# Antibody changes against a DUF721 domain-containing protein

The target is a DUF721 domain-containing protein, and the sequence shown may be just one domain of it. Its binding site is mostly helical, with some strand and loop residues, and mixes aromatic, aliphatic and charged side chains. All structures and binding effects described here are computed, and none has been measured.

Target sequence: MKRIKDILNSVIEDIGIKKRVEVAEFVNFAQDFFFRNFGEEITHLFVKKKVLFVGVKSPALRTELQMKKLYLINKVNQEFGKEVIEDIRFIRGK

Starting antibody Fv: VH: QVQLQQPGAELVKPGASVKLSCKASGYTDPLDSMNWVKQRPGQGLEWIGNVLPGFSLKNYNEKFKNKATLTVDTSSSTAYMQLSSLTSDDSAFYYCVRQGSKGLEYWGQGTLVTVSA VL: EIVMTQAAPSVPVTPGESVSISCRSSKSLVAINGYSSLNWFLQRPGQSPQLLIYRGSNRASGVPDRFSGSGSETAFTLRTSRVEAEDVGVYYCMQSVQTPYTFGSGTKLELK

In silico complex, binder last:
Amino acid sequence: MKRIKDILNSVIEDIGIKKRVEVAEFVNFAQDFFFRNFGEEITHLFVKKKVLFVGVKSPALRTELQMKKLYLINKVNQEFGKEVIEDIRFIRGK
Amino acid sequence: QVQLQQPGAELVKPGASVKLSCKASGYTDPLDSMNWVKQRPGQGLEWIGNVLPGFSLKNYNEKFKNKATLTVDTSSSTAYMQLSSLTSDDSAFYYCVRQGSKGLEYWGQGTLVTVSA
Amino acid sequence: EIVMTQAAPSVPVTPGESVSISCRSSKSLVAINGYSSLNWFLQRPGQSPQLLIYRGSNRASGVPDRFSGSGSETAFTLRTSRVEAEDVGVYYCMQSVQTPYTFGSGTKLELK
């Protein structure tokens, strides 16, 4: 019979693995979402602490996206089907 | 479900301008671009340009930059394309095409523009 | 601007046959997400174009599973098995990796 400590540690590890997979799937989805809508303006994306960072070439577009970020957060989470991120930061593109 | 309504035909004289309309029905998302495509009768397709109605973004094919002007009236869900200085080369079908999650998914029925003296 | 080439202007077919239509691009169509931004459209006589395939190989809504897309980077193929009368029309490829979006010249599928 396994100790309760060993069962709990296995459950925690499984939860951590599933969360990492979910974030990776979300990043792939978000790359497609932003590229489909804004094309070559989008240079790179990553998630850090529930914040999606999106590189945008044009300063003017970056400003417009930032002004509409609440709409974009809701749209991205809705289309993915889960609330993975809490915020989007539009940063300088490469 | 997106539906796009375009007038069926426009007859215009050389040197004039025409403003083509494309009224969207159903849900219109500010990220879904409105695109315009030219097709001369019996010939291929040319992308003219697009507008993202929720953003200050317009993209023009260089070929049409001095021919076409794209606008959107978000309050009426209507996109417009004005063609200026019309010649017989401008006689064609003009489609409005709304982008969906799968690309250029929703096509109007097209407006046949005929430029005739 | 990216040039899209469809070498065959027409392909005659007998109903029930399989057919392939080719498209080549002058530059890579691979987008940031790793998929090719290559689209296929069918324009039936007297109708607007209909999206068949997006992102190189994904079927659009309501498109029969006899249609499939394949290829990568610069060379692409649309295949339809068991051709039916409703498949008659002109098939266009289009790249959407960069503006201006550009179409191939079309390949007309004709029943014998």
């Amino acid at each position: 019979m396994k100790r309760i400590k060993d069962i709990l540690n296995s459950v925690i590890e499984d939860i951590g693995i599933k969360k990492r997979v979910e974030v990776a799937e979300f990043v792939n989805f978000a790359q497609d979402f932003f590229f489909r809508n804004f094309g070559e303006e989008i240079t790179h994306l990553f998630v850090k602490k529930k914040v999606l960072f999106v590189g945008v070439k044009s300063p003017a577009l970056r400003t417009e996206l930032q002004m509409k970020k609440l709409y974009l957060i809701n749209k991205v989470n809705q289309e993915f089907g889960k609330e993975v991120i809490e915020d989007i930061r539009f940063i300088r593109g490469k | 479900q997106v539906q796009l309504q375009q007038p069926g035909a426009e007859l215009v004289k050389p040197g004039a301008s025409v403003k083509l309309s494309c009224k969207a029905s159903g849900y219109t998302d500010p990220l879904d671009s409105m695109n315009w495509v030219k097709q001369r009768p019996g010939q291929g397709l040319e992308w003219i340009g697009n507008v993202l109605p929720g953003f200050s973004l317009k993209n023009y094919n260089e070929k049409f930059k001095n021919k076409a002007t794209l606008t959107v009236d978000t309050s009426s869900s209507t996109a417009y394309m004005q063609l200026s200085s019309l010649t017989s080369d401008d006689s064609a079908f003009y489609y409005c095409v709304r982008q969906g999650s799968k690309g250029l998914e929703y096509w109007g029925q097209g407006t046949l523009v005929t430029v005739s003296a | 601007e990216i040039v899209m080439t469809q070498a065959a202007p027409s392909v005659p077919v007998t109903p029930g046959e399989s057919v392939s239509i080719s498209c080549r691009s002058s530059k890579s169509l691979v987008a940031i997400n790793g998929y090719s931004s290559l689209n296929w459209f069918l324009q039936r006589p007297g109708q607007s174009p209909q999206l068949l395939i997006y992102r190189g190989s994904n079927r659009a809504s309501g498109v029969p599973d006899r249609f499939s897309g394949s290829g990568s980077e610069t060379a692409f193929t649309l295949r339809t098995s068991r051709v039916e009368a409703e498949d008659v029309g002109v098939y266009y490829c289009m790249q959407s990796v960069q503006t201006p979006y550009t179409f191939g010249s079309g390949t007309k599928l004709e029943l014998k």

Numbering runs sequentially along each chain rather than following an antibody scheme. Antibody residues are labelled heavy or light, and unlabelled residues belong to the target. Each design is made from, and compared with, the baseline: the best design up to that point.

## Design 1

What happens when heavy P30R in CDR-H1 is combined with heavy G54F in CDR-H2?

Result: Predicted affinity rises, and this becomes the baseline. Heavy Gly54 offered only a backbone hydrogen bond to Lys68. Phenylalanine keeps that bond and lays its ring against Lys68 and Tyr71, while heavy Arg30 rests on Tyr71 as the proline did. Nearby, heavy Phe55 reaches Leu72, although heavy Leu31 leaves Asn37 and Phe38. Covering more of the helix may explain the gain, but neither change is tested alone.

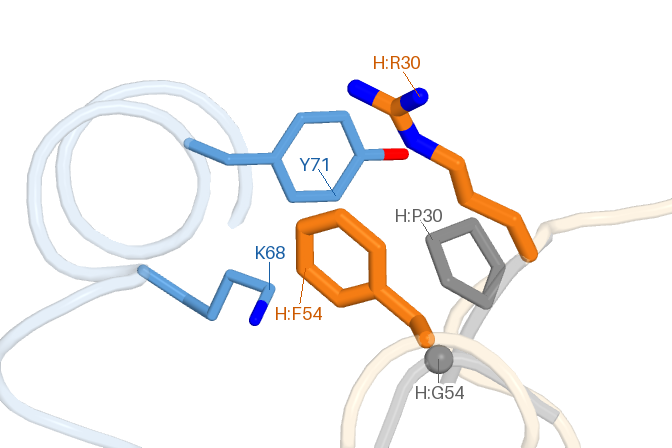
Heavy G54F and P30R beside Lys68 and Tyr71, with old side chains in gray, new ones in orange and target residues in blue. Here and below, any dashes link polar atoms that lie close in one sampled model; only those that persist from model to model count as bonds in the text.

## Design 2

How does heavy F54L, exchanging a ring for a branched chain, compare?

Result: Predicted affinity is about the same, and the baseline stays. Leucine still lies against Lys68 and Tyr71, though the backbone hydrogen bond to Lys68 disappears. This suggests that nonpolar bulk serves here whether or not it is aromatic.

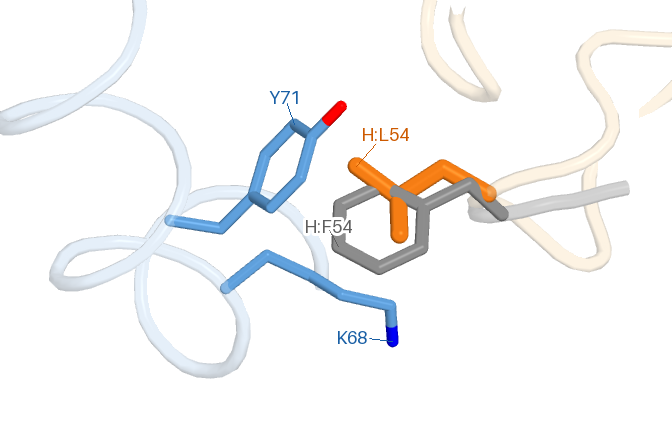
Heavy F54L with the target's Lys68 and Tyr71.

## Design 3

What is the effect of heavy D29E in CDR-H1 with light N33S in CDR-L1?

Result: The design scores level with the baseline and is not kept. Like aspartate, heavy Glu29 hydrogen-bonds to Tyr71, forms a salt bridge with Lys75 and sits near the like-charged Glu79. Light Ser33 still meets Gln31 but lacks the asparagine's hydrogen bond to Asp32. The longer acid appears able to do the same job.

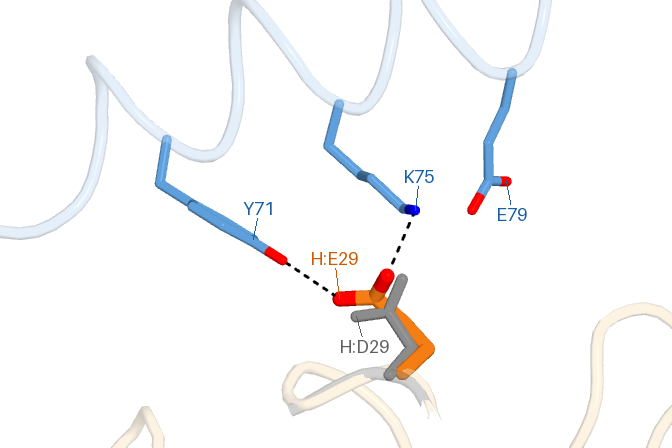
Heavy D29E near Tyr71, Lys75 and Glu79.

## Design 4

How does the antibody fare with heavy F55W in CDR-H2 and light R55G in CDR-L2?

Result: The pair is expected to hurt and is dropped. Heavy Trp55 retains the phenylalanine's contacts with Phe38, Leu65, Lys68 and Leu72 but loses Glu64. Light Gly55 gives up the arginine's salt bridge with Asp32, and heavy Asp29 loses its hydrogen bond to Tyr71. The missing charge pair is a plausible cause, though the larger ring may also contribute.

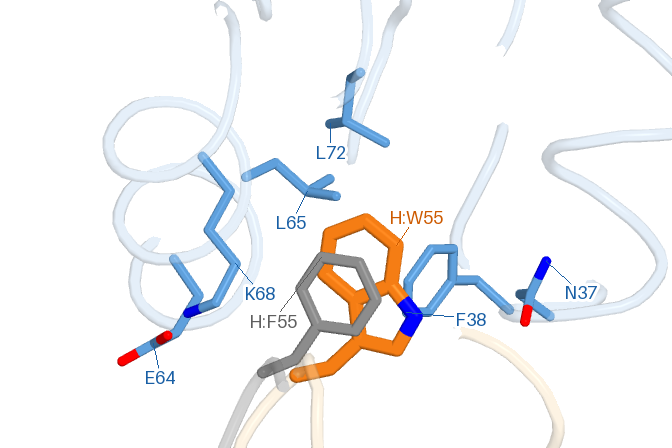
Heavy F55W among Phe38, Glu64, Leu65, Lys68 and Leu72.

## Design 5

What follows from placing glycine in both CDR-H1 and CDR-L1, through heavy D29G and light S37G?

Result: Predicted affinity falls, so the baseline stands. Heavy Gly29 has no side chain to bond with Tyr71 or pair with Lys75. Light Ser37 only grazed Phe35, and its replacement makes no lasting contact. Losing the acid seems the likelier cause, although either glycine could also loosen its loop.

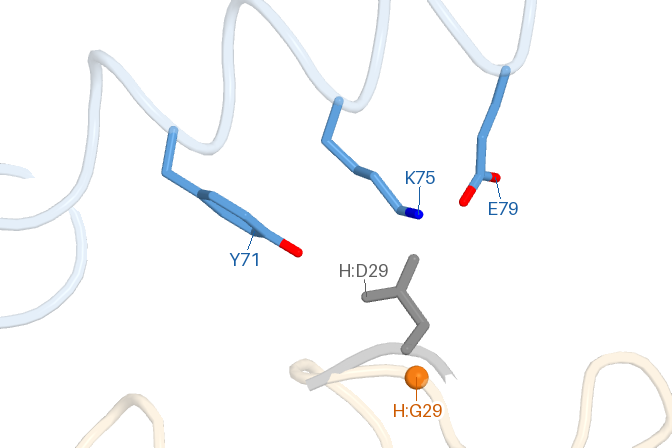
Heavy D29G with Tyr71, Lys75 and Glu79.

## Design 6

What does heavy L31I, which moves a side-chain branch in CDR-H1, do?

Result: Predicted affinity is higher, and heavy Ile31 joins the baseline. Leucine touched Phe33, Tyr71, Leu72 and Lys75, whereas isoleucine retains only Phe33 and Tyr71. The contacts do not explain the gain. Branching nearer the backbone might steady the loop or fit better between the aromatic rings.

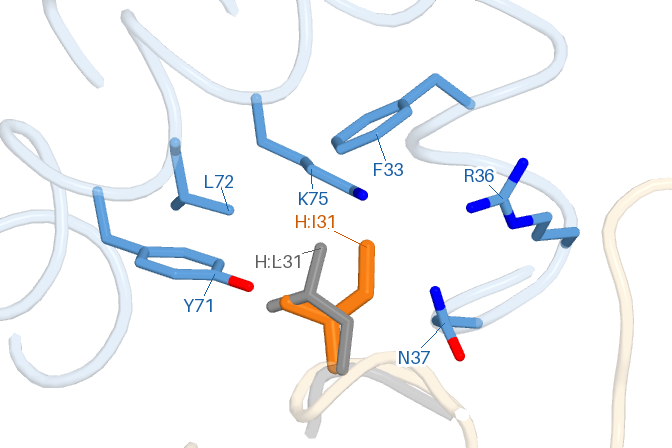
Heavy L31I near Phe33, Tyr71, Leu72 and Lys75.

## Design 7

How do light Q98D and light Y101V, both in CDR-L3, affect the prediction?

Result: This design scores below the baseline and is set aside. Light Gln98 brushed Glu40, and aspartate now puts a negative charge beside that acidic loop residue. Light Val101 loses the tyrosine's faint contact with Arg36. Repulsion, removal of the ring, or both could be responsible.

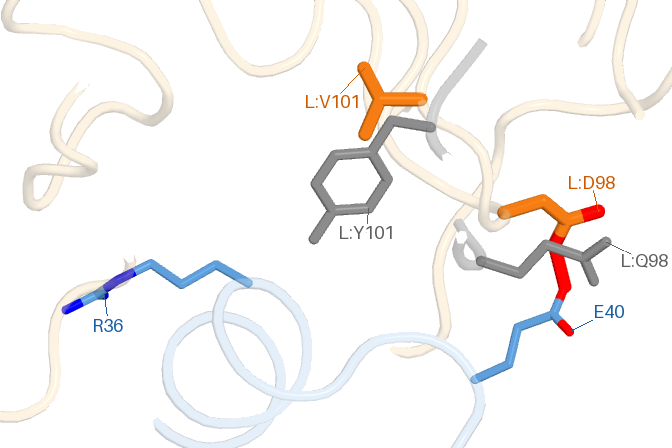
Light Q98D and Y101V with Arg36 and Glu40.

## Design 8

What happens when heavy Q99K brings a positive charge into CDR-H3?

Result: The predicted effect is negative, and the glutamine stays. Heavy Gln99 lay against Arg36 and hydrogen-bonded to its backbone. Lysine trades that bond for one to Asn37 and places its charge near the positive Arg36 side chain. The new bond apparently cannot offset the repulsion and the lost backbone bond.

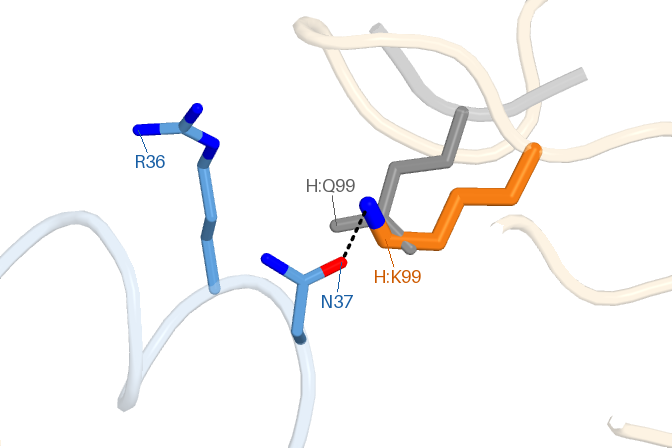
Heavy Q99K beside Arg36 and Asn37.

## Design 9

What comes of pairing heavy Y27M with heavy D29E in CDR-H1?

Result: Predicted affinity is lower, and neither change is kept. Methionine cannot make the hydrogen bond that heavy Tyr27 made to Lys75. Heavy Glu29 only skims Tyr71, with no hydrogen bond or salt bridge. Since glutamate held both in design 3, the trouble may be this combination, which leaves Lys75 without either polar partner.

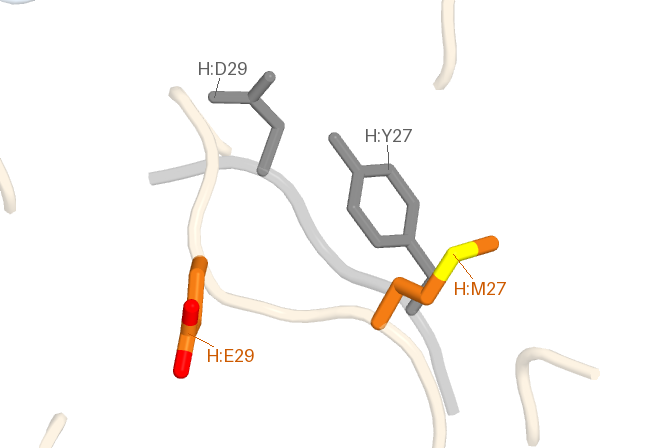
Heavy D29E and Y27M, with the old binder laid onto the new pose and no target residue close enough to draw.

## Design 10

How does heavy L57Y, a larger and more polar residue in CDR-H2, perform?

Result: Predicted affinity hardly moves, leaving the baseline in place. Heavy Leu57 only brushed Phe38 and Leu61. Tyrosine settles against Glu41 and Leu61 and hydrogen-bonds to Glu41. A bond at the edge of the site may gain little over the bonds to water that it replaces.

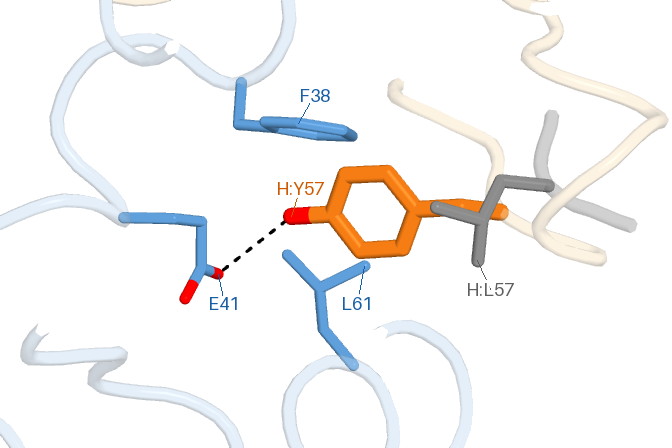
Heavy L57Y with Phe38, Glu41 and Leu61.

## Design 11

What if heavy L57Y is accompanied by heavy D29E?

Result: The predicted effect is neutral, and the baseline is unchanged. Heavy Glu29 keeps the Lys75 salt bridge, loses the Tyr71 hydrogen bond and no longer sits close to Glu79. Heavy Tyr57 meets Glu41 and Leu61, this time without a hydrogen bond. Either acid seems acceptable at heavy position 29 as long as it reaches Lys75.

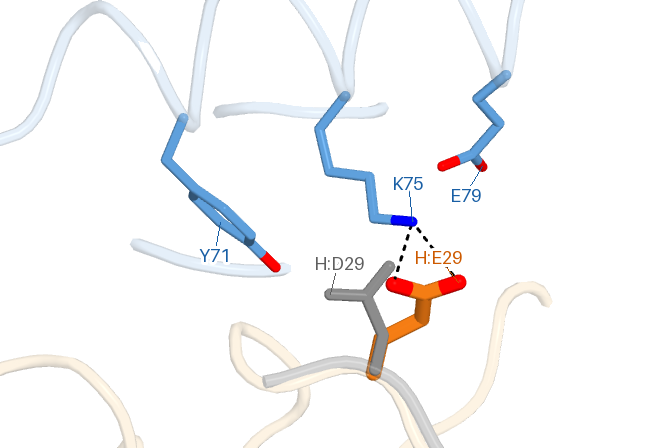
Heavy D29E alongside Tyr71, Lys75 and Glu79.

## Design 12

With heavy Ile31 in place, what do the reversions heavy R30P and heavy F54G do?

Result: They are expected to hurt, so heavy Arg30 and Phe54 remain. Proline still touches Tyr71, but glycine keeps only the backbone bond to Lys68, losing the ring's contact with Lys68 and Tyr71. Heavy Phe55 also leaves Leu72. This mirrors design 1 and again suggests that covering the helix matters, without separating the two positions.

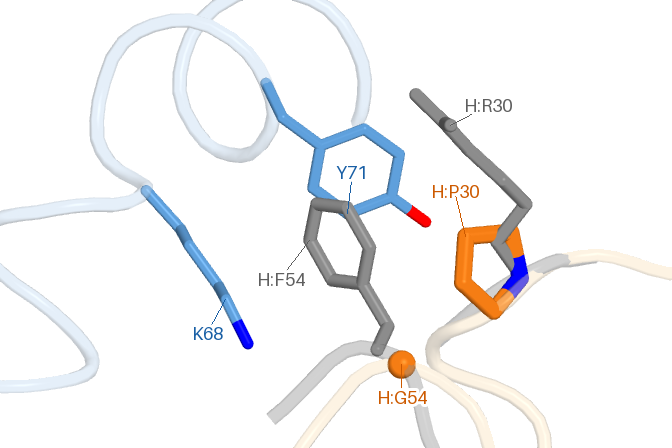
Heavy F54G and R30P next to Lys68 and Tyr71.

## Design 13

How does heavy Y27M fare alongside heavy F54Y?

Result: The design scores about even with the baseline and is not adopted. Heavy Tyr54 reproduces the phenylalanine's contacts with Lys68 and Tyr71, including the backbone bond. Heavy Met27 again lacks the bond to Lys75, while heavy Ile31 gains a backbone hydrogen bond to Tyr71. Unlike in design 9, heavy Asp29 keeps its salt bridge, which may make the loss tolerable.

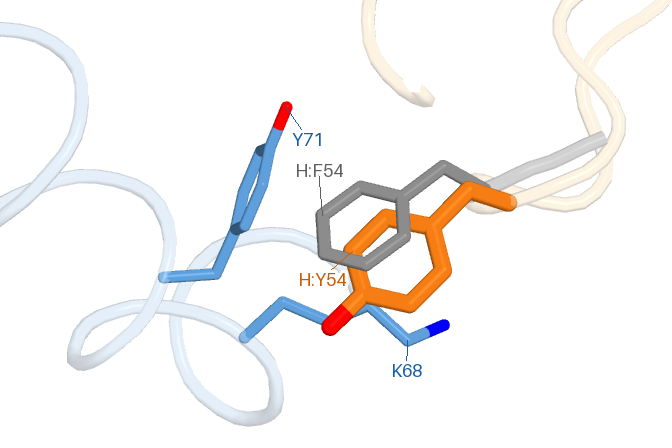
Heavy F54Y against Lys68 and Tyr71.

## Design 14

What is the effect of heavy G100D in CDR-H3 with light S96Q in CDR-L3?

Result: Predicted affinity is essentially unchanged, and the baseline holds. Heavy Asp100, like glycine, only grazes Arg36 and forms no salt bridge. Light Ser96 brushed Phe35, whereas glutamine leans on Arg36. Heavy Ser101 gains a hydrogen bond to Arg36 as heavy Gln99 loses its own, so gains and losses may cancel.

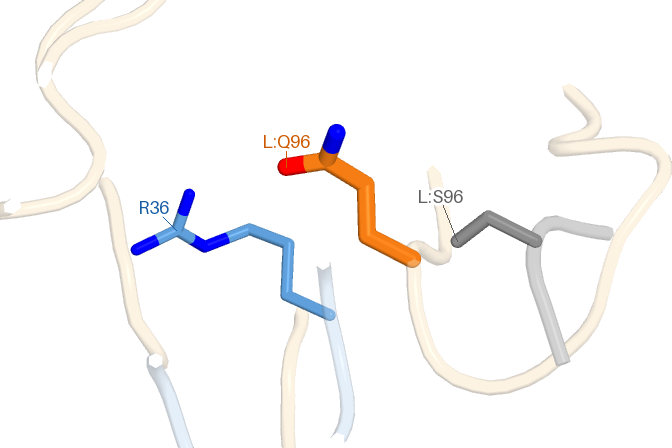
Light S96Q beside Arg36.

## Design 15

What does light I32H, putting a polar ring in CDR-L1, do?

Result: Predicted affinity stays roughly level, and isoleucine is retained. Light Ile32 nestled against Gln31, Ile42 and Thr43, while histidine only skims Thr43 and Lys57. Its neighbours may compensate: light Asn33 and Tyr35 meet the target's Phe35, and light Asn33 hydrogen-bonds to the backbone of Ile42.

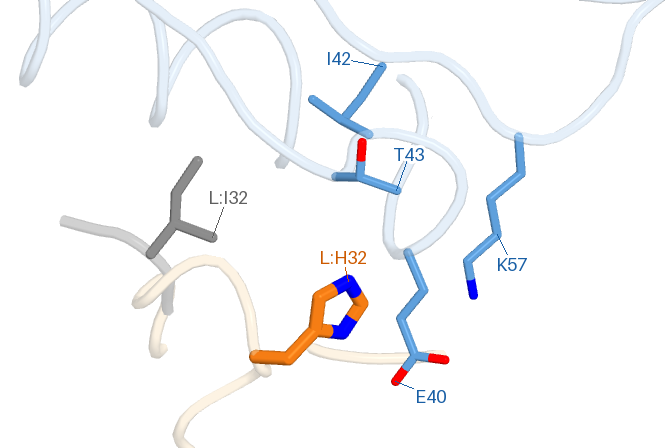
Light I32H near Glu40, Ile42, Thr43 and Lys57, with the old binder laid onto the new pose.

## Design 16

How do light N33S in CDR-L1 and light T99S in CDR-L3 perform together?

Result: The predicted effect is positive, making this the new baseline. Light Ser33 keeps the asparagine's contact with Gln31 and adds Asp32. Light Ser99 brushes Glu40, where threonine made no lasting contact. Heavy Ile31 and Phe55 also gain interactions with Tyr71. Smaller side chains may let the antibody seat better, but neither change can claim the credit, and light N33S was part of a neutral pair in design 3.

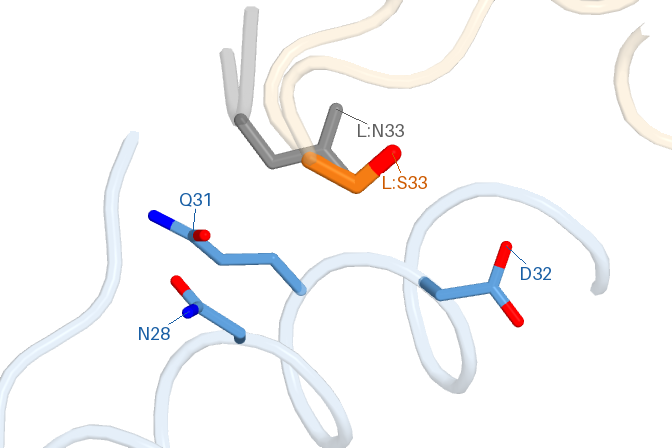
Light N33S near Asn28, Gln31 and Asp32.

## Design 17

On this baseline, what does heavy Q99K do?

Result: Predicted affinity falls sharply, and the change is rejected. Heavy Gln99 here hydrogen-bonds to both Asn37 and the Arg36 backbone. Lysine makes neither bond and again brings like charge up to Arg36. Heavy Ile31 and Phe55 lose their newly gained Tyr71 interactions too. The absence of any replacement bond may be why the penalty exceeds that in design 8.

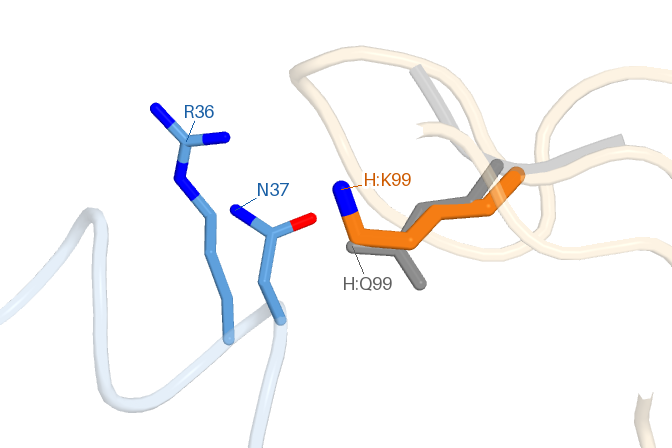
Heavy Q99K with Arg36 and Asn37.

## The final design

Design 16 is the best overall, with predicted affinity far higher than the starting antibody's and a confidently modelled interface. It carries heavy P30R, L31I and G54F, together with light N33S and T99S.

Final sequence: VH: QVQLQQPGAELVKPGASVKLSCKASGYTDRIDSMNWVKQRPGQGLEWIGNVLPFFSLKNYNEKFKNKATLTVDTSSSTAYMQLSSLTSDDSAFYYCVRQGSKGLEYWGQGTLVTVSA VL: EIVMTQAAPSVPVTPGESVSISCRSSKSLVAISGYSSLNWFLQRPGQSPQLLIYRGSNRASGVPDRFSGSGSETAFTLRTSRVEAEDVGVYYCMQSVQSPYTFGSGTKLELK

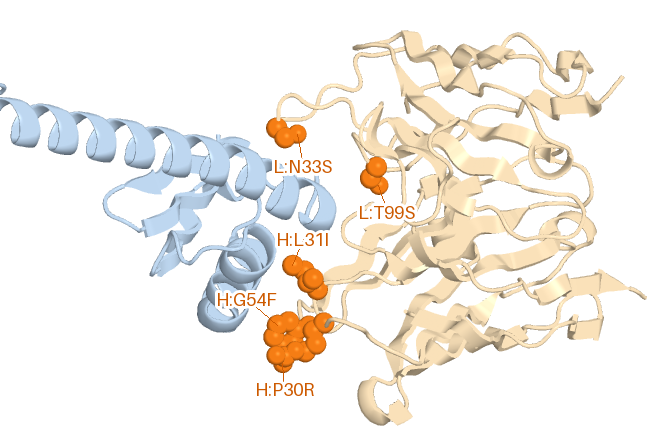
The final complex, with the target in pale blue, the binder in pale orange and side chains that differ from the start as orange spheres.

## What this target wants from a binder

The predictions favor nonpolar coverage of the helical surface formed by Phe33, Phe38, Leu65, Lys68, Tyr71 and Leu72. Isoleucine is preferred to leucine at heavy 31, and phenylalanine at heavy 55 spans much of this patch. Heavy 54 accepts phenylalanine, leucine or tyrosine, with bulk there favored over glycine only as tested together with heavy Arg30.

Around that core, the predictions favor an acid at heavy 29 that reaches Lys75 and a neutral glutamine at heavy 99 that bonds to Asn37 and the Arg36 backbone. Light Arg55 appears worth keeping opposite Asp32. Light Ala31, Ile32 and Val97 cover Phe35, and serines at light 33 and 99 are favored as a pair.

The clearest thing to avoid is lysine at heavy 99, next to Arg36. Evidence from paired changes also argues against an acid beside Glu40, removing the Asp32 salt bridge, or leaving Lys75 without a polar partner. Extra contacts at the rim, as from heavy Tyr57, do not in themselves raise predicted affinity.